The target is a putative transcriptional regulator from Enterobacterales, and the sequence used here may be a single domain of it.

Target sequence: MDLSEKIKAIRTAEELSQSKFCEIMEMSISTLKKYEGGHAEPGGAVLVKITQHPRFEKYALWLMTGKTSEAAGQISPALSPDGQNEISNRQNGQKAG

The binder is an antibody Fv, numbered sequentially along each chain.

Starting design: VH: QITLKESGPTLVKPTQTLTLTCTVSGFSLTEYAVHWIRQPPGKALEWLGVIFPSGNANYNAAFMSRLTITKDNSKNQVVLTMNNMDPVDTATYYCARNLEDSDAFAYWGQGTLVTVSS VL: DIQMTQSPSSLSASVGDRVTITCKASQDIDDDLAWYQQKPGKAPKLLIYDATNRATGVPDRFSGSGYGTDFTFTISSLQPEDIATYFCQQFSDFPWTFGQGTKLEIK

A model of the two together, with the target as the first chain:
Amino acid sequence: MDLSEKIKAIRTAEELSQSKFCEIMEMSISTLKKYEGGHAEPGGAVLVKITQHPRFEKYALWLMTGKTSEAAGQISPALSPDGQNEISNRQNGQKAG
Amino acid sequence: QITLKESGPTLVKPTQTLTLTCTVSGFSLTEYAVHWIRQPPGKALEWLGVIFPSGNANYNAAFMSRLTITKDNSKNQVVLTMNNMDPVDTATYYCARNLEDSDAFAYWGQGTLVTVSS
Amino acid sequence: DIQMTQSPSSLSASVGDRVTITCKASQDIDDDLAWYQQKPGKAPKLLIYDATNRATGVPDRFSGSGYGTDFTFTISSLQPEDIATYFCQQFSDFPWTFGQGTKLEIK
């Protein structure tokens, strides 16, 4: 998975539209569409925003390395197309971010 | 039905501070950003800035030294404050919200004309 | 800042005419462009977003095209209610910027 695919996986696992994700990330929807469409690579500034955000910091290790760590509270999003309920259950307590 | 409405003074003297309020309905300020745009009479629209759900703002650099955007989520209000008004700041001021899937502005307030003169 | 230059600045046409307005960006903005209609004393109305997509409720005589730096807005058959000023706007990079407008009149 490249960074663009991983960002999309995080967004869909959090059950966020592109618009709502961009509101949280304080970024343009057009920029996110370019990333998710494979037309641009996410820059360091965007990656810092995601990895430092309290709602998404649990994905930081996976986003950057593809690895997880239960001991560090670092998880991956659900990778199936329907986003199965495992990741949704973990996300519910952070919806108000 | 998404609505935005600007309110505030229509006449301001040079050097004074302008304060405008955008009251929103049909969406939550905890979920959507709100933008401020102005239009001097007979001139192009100028984007002033945006306030995000977090309460952080991003400003057009041309205005950022005297521009502040804040909000009160519980009152559904976004507040524009612009210091040191000048006659060139005479314009219709709008608040707006983008489409769900584009940055294009689908929802506009009616606008309020602010005249800056002595 | 990205500058948006519209042509022409004003235009006179007859009912039924095909009207074309162009907008040029000072740098590549992909398809991050909108077209607005504004009537006197009113807020702008979104017609076209992402260069080519009609907003909800916008008649199909309005269309947009282009990618990169050169964009075209077309009214295929001008109607009397289309008298307005038309603006392009980019949303590729902050600050968002607008064209100076094209004032459309009926002969």

The site centres on the target's Ser17 to Lys33, where two helical stretches flank a short loop. The first presents Ser19, Lys20 and Glu23, the loop holds Glu26, Met27 and Ser28, and the second presents Ile29, Ser30 and Lys33. Every structure and outcome here is a computed prediction, with nothing measured.

In the starting model, the heavy chain's CDR-H1 and CDR-H2 cover target Lys20, Glu23 and Glu26, while CDR-H3 reaches Ser19, Ser28 to Ser30, and Lys33. Light Asp30 and light Asp50 form salt bridges with target Lys34 and Lys33, respectively. Each step is made on, and compared with, the best variant so far, called the working design.

Step 1, heavy Y32N + heavy E100N, is predicted to weaken binding. Heavy Tyr32 rests against target Lys20, and heavy Glu100 has a backbone hydrogen bond to target Ser19. Both side chains become shorter, and one loses its charge. The variant cannot be placed reliably on the target, so its contacts are unknown, and neither substitution can be blamed alone.

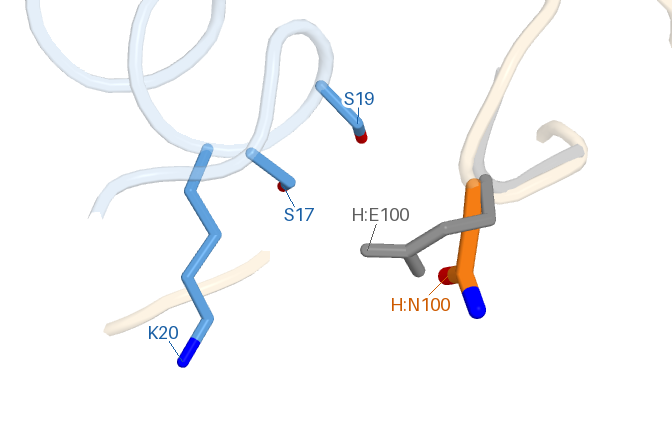
Heavy E100N near target Ser17, Ser19 and Lys20, with the old side chain gray, the new one orange and target residues blue. These views use one predicted model apiece and draw its polar contacts as dashes; only those that persist from model to model count as bonds in the text.

Step 2 is light S92I, which is expected to hurt. Light Ser92, in CDR-L3, only grazes target Ser30, Thr31 and Lys34. A branched, nonpolar isoleucine may fit poorly beside this polar patch, though there is no dependable model of the variant to confirm it.

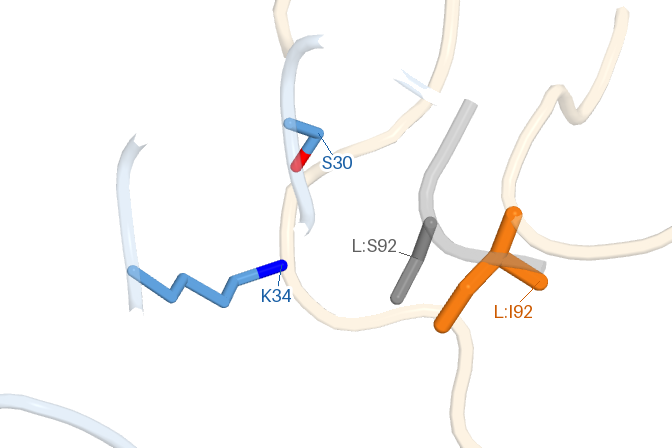
Light S92I beside target Ser30 and Lys34.

In step 3, heavy D101Y weakens predicted binding. Heavy Asp101, in CDR-H3, meets target Lys33 through a backbone hydrogen bond, which tyrosine could in principle keep. The variant's placement is uncertain, but losing a negative charge near the lysine, or changing the loop's shape, could account for the result.

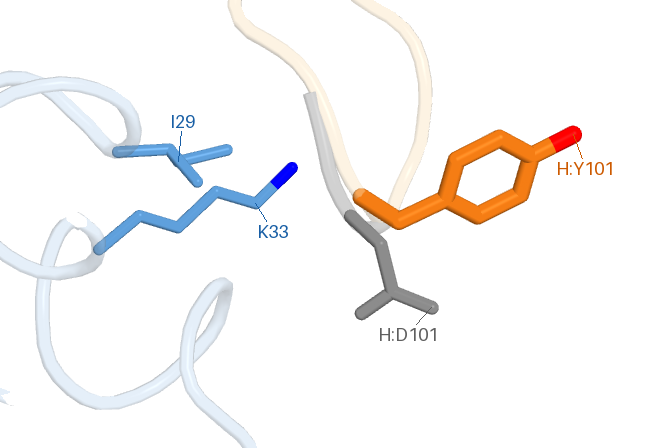
Heavy D101Y with target Ile29 and Lys33.

Heavy E31R, step 4, is expected to hurt. Heavy Glu31 lies in CDR-H1, in marginal contact with target Lys20 and Glu23. Arginine reverses the charge, which might suit the target's glutamate but repel its lysine. No reliable complex emerges, and such faint starting contacts do not settle the cause.

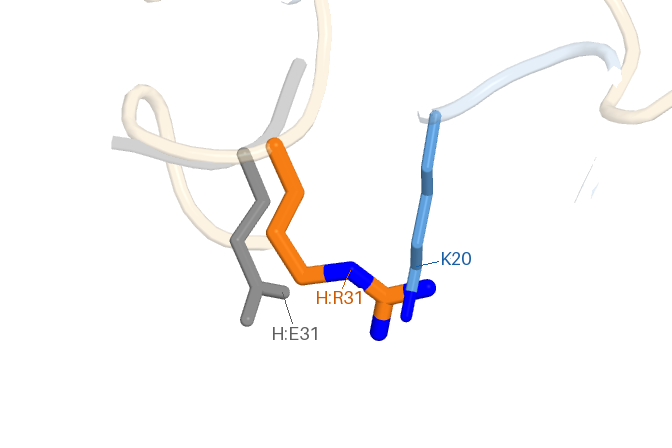
Heavy E31R, laid onto the earlier design's pose, near target Lys20.

Step 5, heavy Y32A, leaves predicted binding about the same. The tyrosine's contact with target Lys20 disappears, and alanine merely brushes target Glu23. The ring therefore seems dispensable, which suggests that its removal alone does not explain step 1. The starting sequence remains the working design.

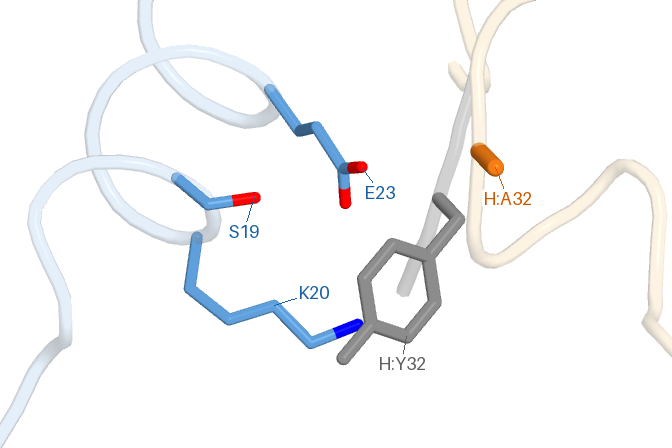
Heavy Y32A with target Ser19, Lys20 and Glu23.

With heavy D101F in step 6, binding is predicted to weaken. As with tyrosine, the variant has no trustworthy placement, so the fate of the backbone bond to target Lys33 is unknown. The two results together argue against tyrosine's hydroxyl as the problem, and point to aromatic bulk or the missing carboxylate.

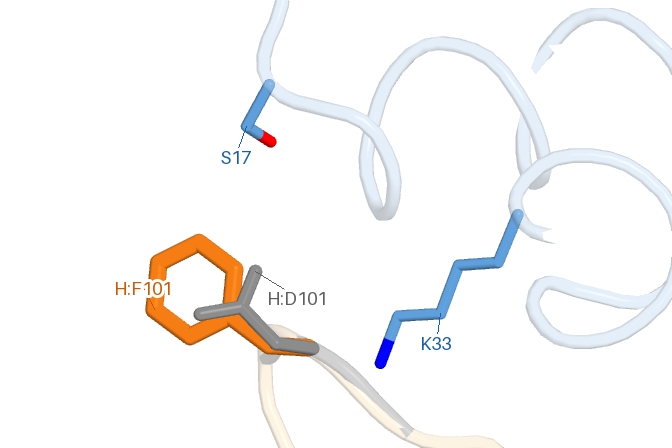
Heavy D101F, laid onto the earlier design's pose, with target Ser17 and Lys33.

Step 7, light D30L, is predicted to strengthen binding. This CDR-L1 position gives up its salt bridge to target Lys34, and the leucine lies against both Lys34 and target His39. Light Ser92 also gains a backbone hydrogen bond to Lys34. An exposed salt bridge is often worth little because water competes for both charges, whereas a lysine's hydrocarbon stem and a histidine ring offer surfaces that leucine can cover. That trade plausibly explains the gain, and light D30L enters the working design.

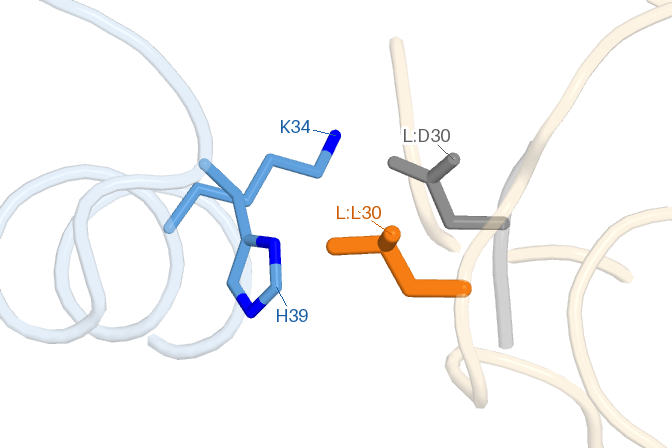
Light D30L with target Lys34 and His39.

Heavy T30L, in step 8, is expected to make little difference. Neither threonine nor leucine keeps a steady contact with the target from this CDR-H1 position, so the added nonpolar surface apparently has nothing to cover. It is not kept.

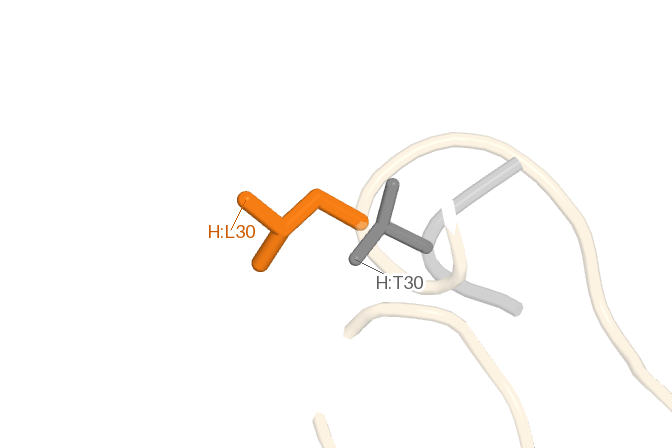
Heavy T30L, with no target residue close enough to be drawn.

Step 9 makes heavy F52Q and is predicted to weaken binding greatly. Heavy Phe52, in CDR-H2, lies against target Glu26, which also takes hydrogen bonds from heavy Ser54 and Asn56. With glutamine, the complex can no longer be modelled with confidence. A flexible amide is probably a poor replacement for a broad, rigid ring against the target's loop.

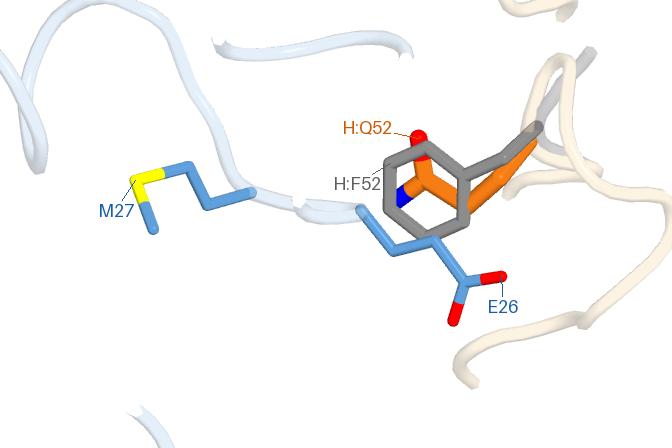
Heavy F52Q, laid onto the earlier design's pose, with target Glu26 and Met27.

Step 10, heavy P53L + light L30S, is expected to hurt badly. In the working design, heavy Pro53 sits against target Glu23, and light Leu30 covers target Lys34 and His39. Replacing proline may loosen CDR-H2, while serine is probably too small and polar to do the leucine's job. The resulting arrangement is unresolved, and this step cannot divide the loss between them.

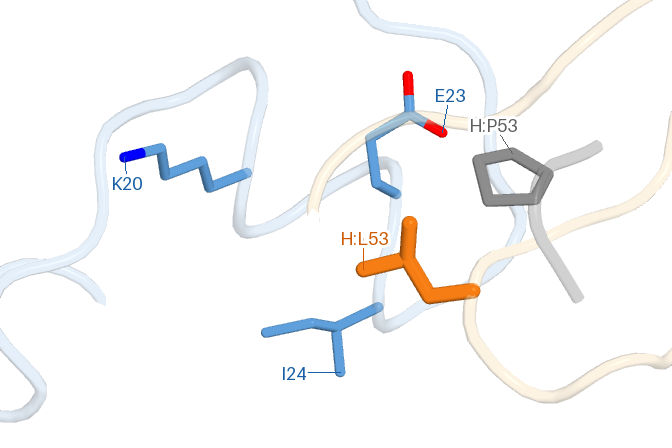
Heavy P53L with target Lys20, Glu23 and Ile24.

For step 11, heavy D103K + light D50S, the prediction is much weaker binding. Heavy Asp103 nestles against target Ser28 and Ile29, hydrogen bonding to the backbone of Ile29 and Ser30 and to the Ser30 side chain. Light Asp50 pairs with target Lys33. Lysine cannot accept hydrogen bonds as aspartate does, and serine cannot form a salt bridge. Either loss could matter, and the variant yields no credible structure to distinguish them.

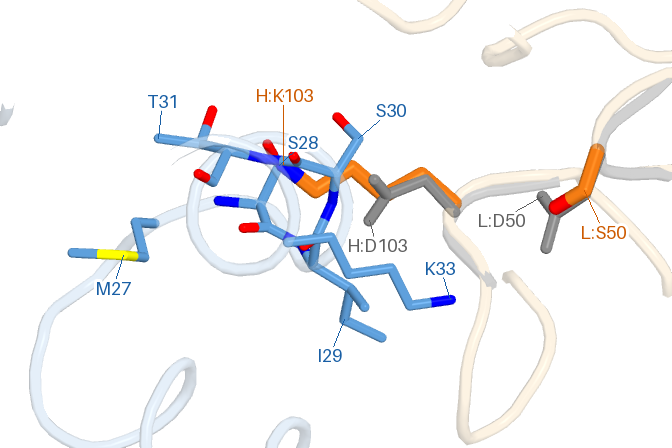
Heavy D103K + light D50S, laid onto the earlier design's pose, with target Ser28, Ile29, Ser30 and Lys33.

Step 12 introduces heavy S102K, which is expected to hurt. Heavy Ser102 makes only glancing contact with target Ile29. A long, positive side chain could crowd CDR-H3 or repel target Lys33, but the modelled complex is too uncertain to show either.

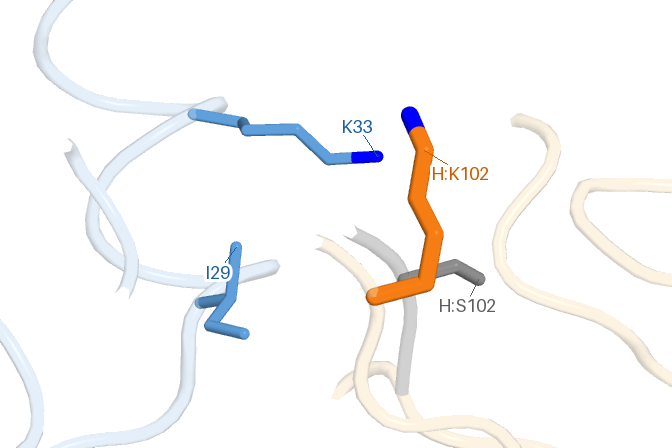
Heavy S102K near target Ile29 and Lys33.

In step 13, heavy F52W is predicted to strengthen binding greatly. Tryptophan keeps the contact with target Glu26 and extends it to target Met27. Its larger ring system presumably covers more of the loop, a reading that fits the order of glutamine below phenylalanine below tryptophan. Heavy F52W joins light D30L in the working design.

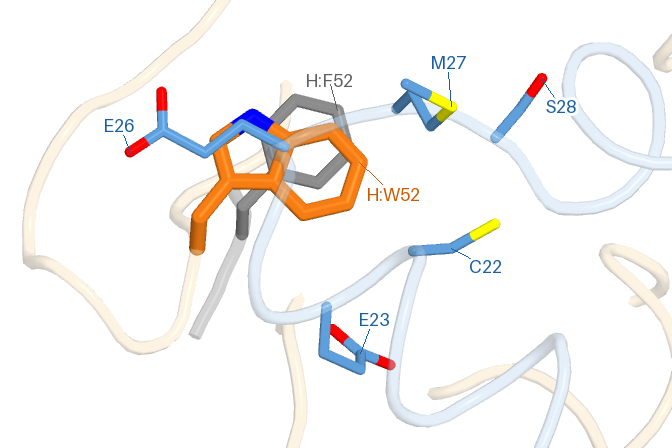
Heavy F52W with target Glu23, Glu26, Met27 and Ser28.

Step 14 takes heavy P53L alone, and it is expected to hurt. Leucine rests on target Glu23 just as proline does, so the contacts do not explain the loss. Proline's restraint on the backbone next to heavy Trp52 may be useful in this arrangement.

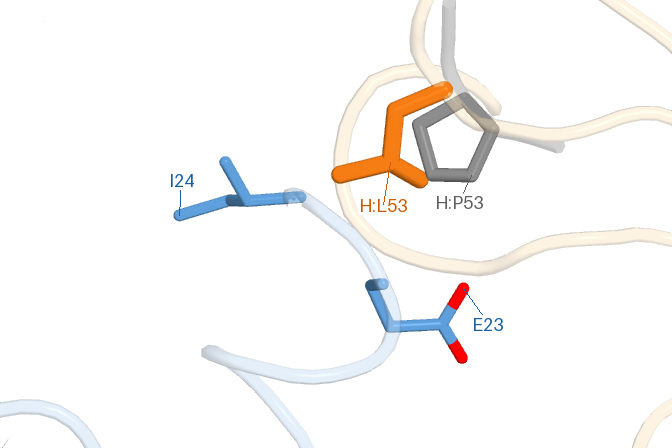
Heavy P53L beside target Glu23 and Ile24.

Heavy W52N + heavy E100Q, step 15, sharply weakens predicted binding. The pair removes the ring covering target Glu26 and Met27, and neutralizes the residue whose backbone bonds to target Ser19. Where the variant would sit is unclear. Step 9 makes the lost ring the likelier cause, although heavy E100Q is not tested separately.

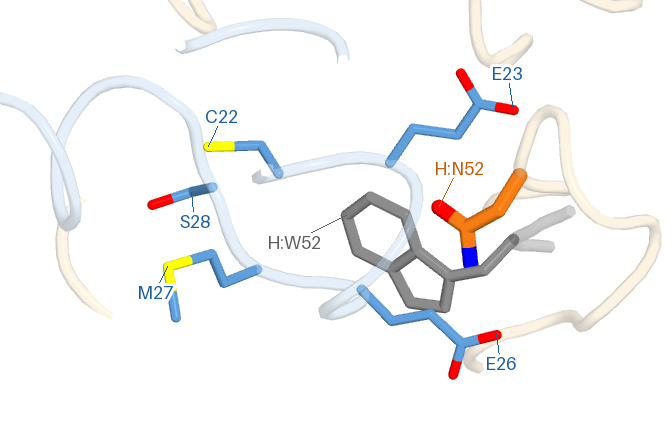
Heavy W52N with target Glu23, Glu26, Met27 and Ser28.

Step 16, heavy P53L + heavy D103M, is expected to help. Heavy Leu53 stays against target Glu23, but the binder shifts on the target. Heavy position 103 gives up the aspartate's contacts with target Ser28, Ile29 and Ser30, and the methionine settles against Ser19 and Glu23. Heavy Trp52 trades target Met27 for Glu23, heavy Asn98 gains a hydrogen bond to Glu23, and heavy Asp101 gains one to target Ser17. Heavy Glu100 loses its backbone bond to target Ser19, and light Leu30 leaves target Lys34.

Because heavy P53L alone is unfavorable in the same working design, the methionine makes the difference, at least alongside Leu53. Its flexible, nonpolar side chain may let CDR-H3 reseat along the first helical stretch. Whether it needs the leucine is untested, and both substitutions are carried forward.

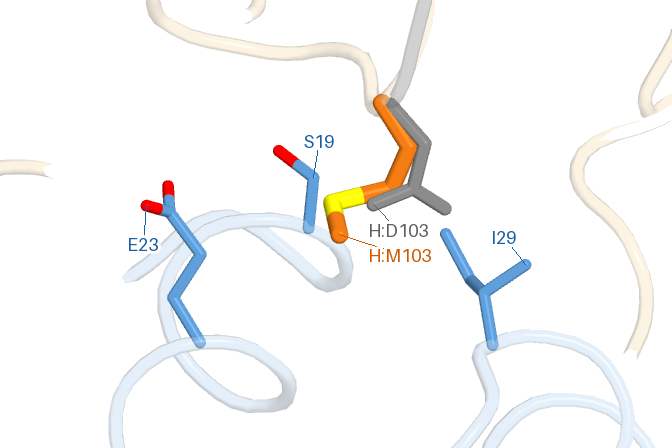
Heavy D103M, with the old binder laid onto the new pose, near target Ser19, Glu23 and Ile29.

Step 17, light D31N, is predicted to leave binding essentially unchanged. Light Asp31 forms a salt bridge with target Lys33, and asparagine replaces it with a hydrogen bond. A neutral polar partner seems sufficient, perhaps because light Asp32 also pairs with that lysine in the working design. The substitution is not adopted.

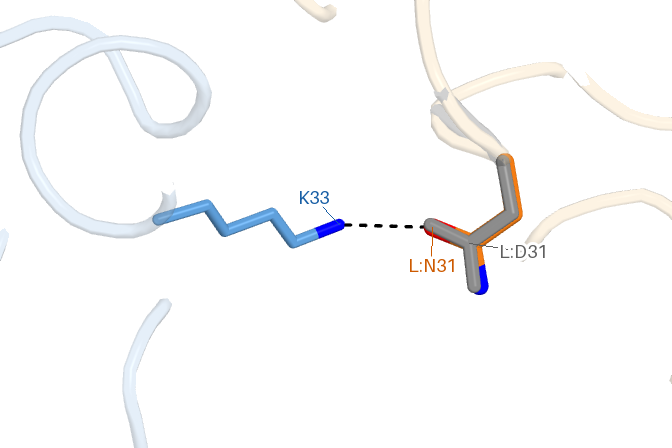
Light D31N beside target Lys33.

The best design overall is that of step 16, carrying heavy F52W + heavy P53L + heavy D103M + light D30L. It is predicted to bind far better than the start, and its interface is modelled with confidence.

Final design: VH: QITLKESGPTLVKPTQTLTLTCTVSGFSLTEYAVHWIRQPPGKALEWLGVIWLSGNANYNAAFMSRLTITKDNSKNQVVLTMNNMDPVDTATYYCARNLEDSMAFAYWGQGTLVTVSS VL: DIQMTQSPSSLSASVGDRVTITCKASQDILDDLAWYQQKPGKAPKLLIYDATNRATGVPDRFSGSGYGTDFTFTISSLQPEDIATYFCQQFSDFPWTFGQGTKLEIK

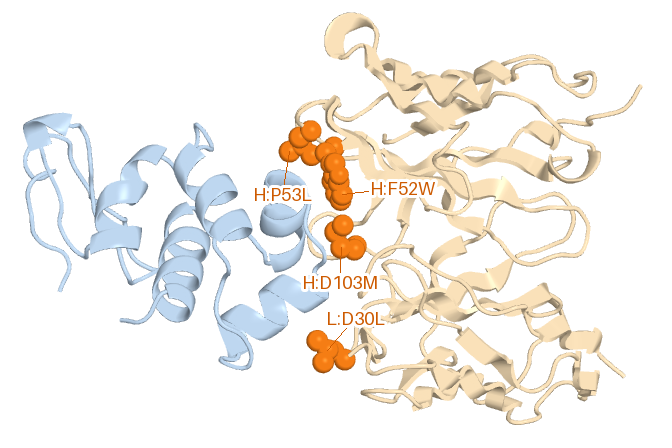
The whole final complex, with the target pale blue, the binder pale orange and side chains that differ from the start as orange spheres.

Against this target, the predictions favor a large aromatic side chain at heavy 52, with tryptophan the best of those tried, lying over target Glu23 and Glu26. Both glutamates also have polar partners: heavy Ser54 and Asn56 for Glu26, and heavy Asn98 and the heavy Ala33 backbone for Glu23. Methionine at heavy 103 suits target Ser19 and Glu23, and leucine at heavy 53 is supported only in its company. On the light chain, the predictions favor leucine at 30, which finally rests on target Lys33, and accept aspartate or asparagine at 31. Light Asp32 also holds that lysine, and light Phe94 covers target Met27 and Ser28, though neither position is varied. The recurring pattern is nonpolar cover for the target's long charged side chains, with hydrogen-bonding partners close by.

The predictions disfavor polar amides at heavy 52. As tested before the binder shifts, they also disfavor aromatics at heavy 101, positive side chains at heavy 31 and 102, and isoleucine at light 92. Lysine at heavy 103, amides at heavy 32 and 100, and serine at light 30 or 50 appear only in unfavorable pairs, so they call for caution while their separate effects remain unknown.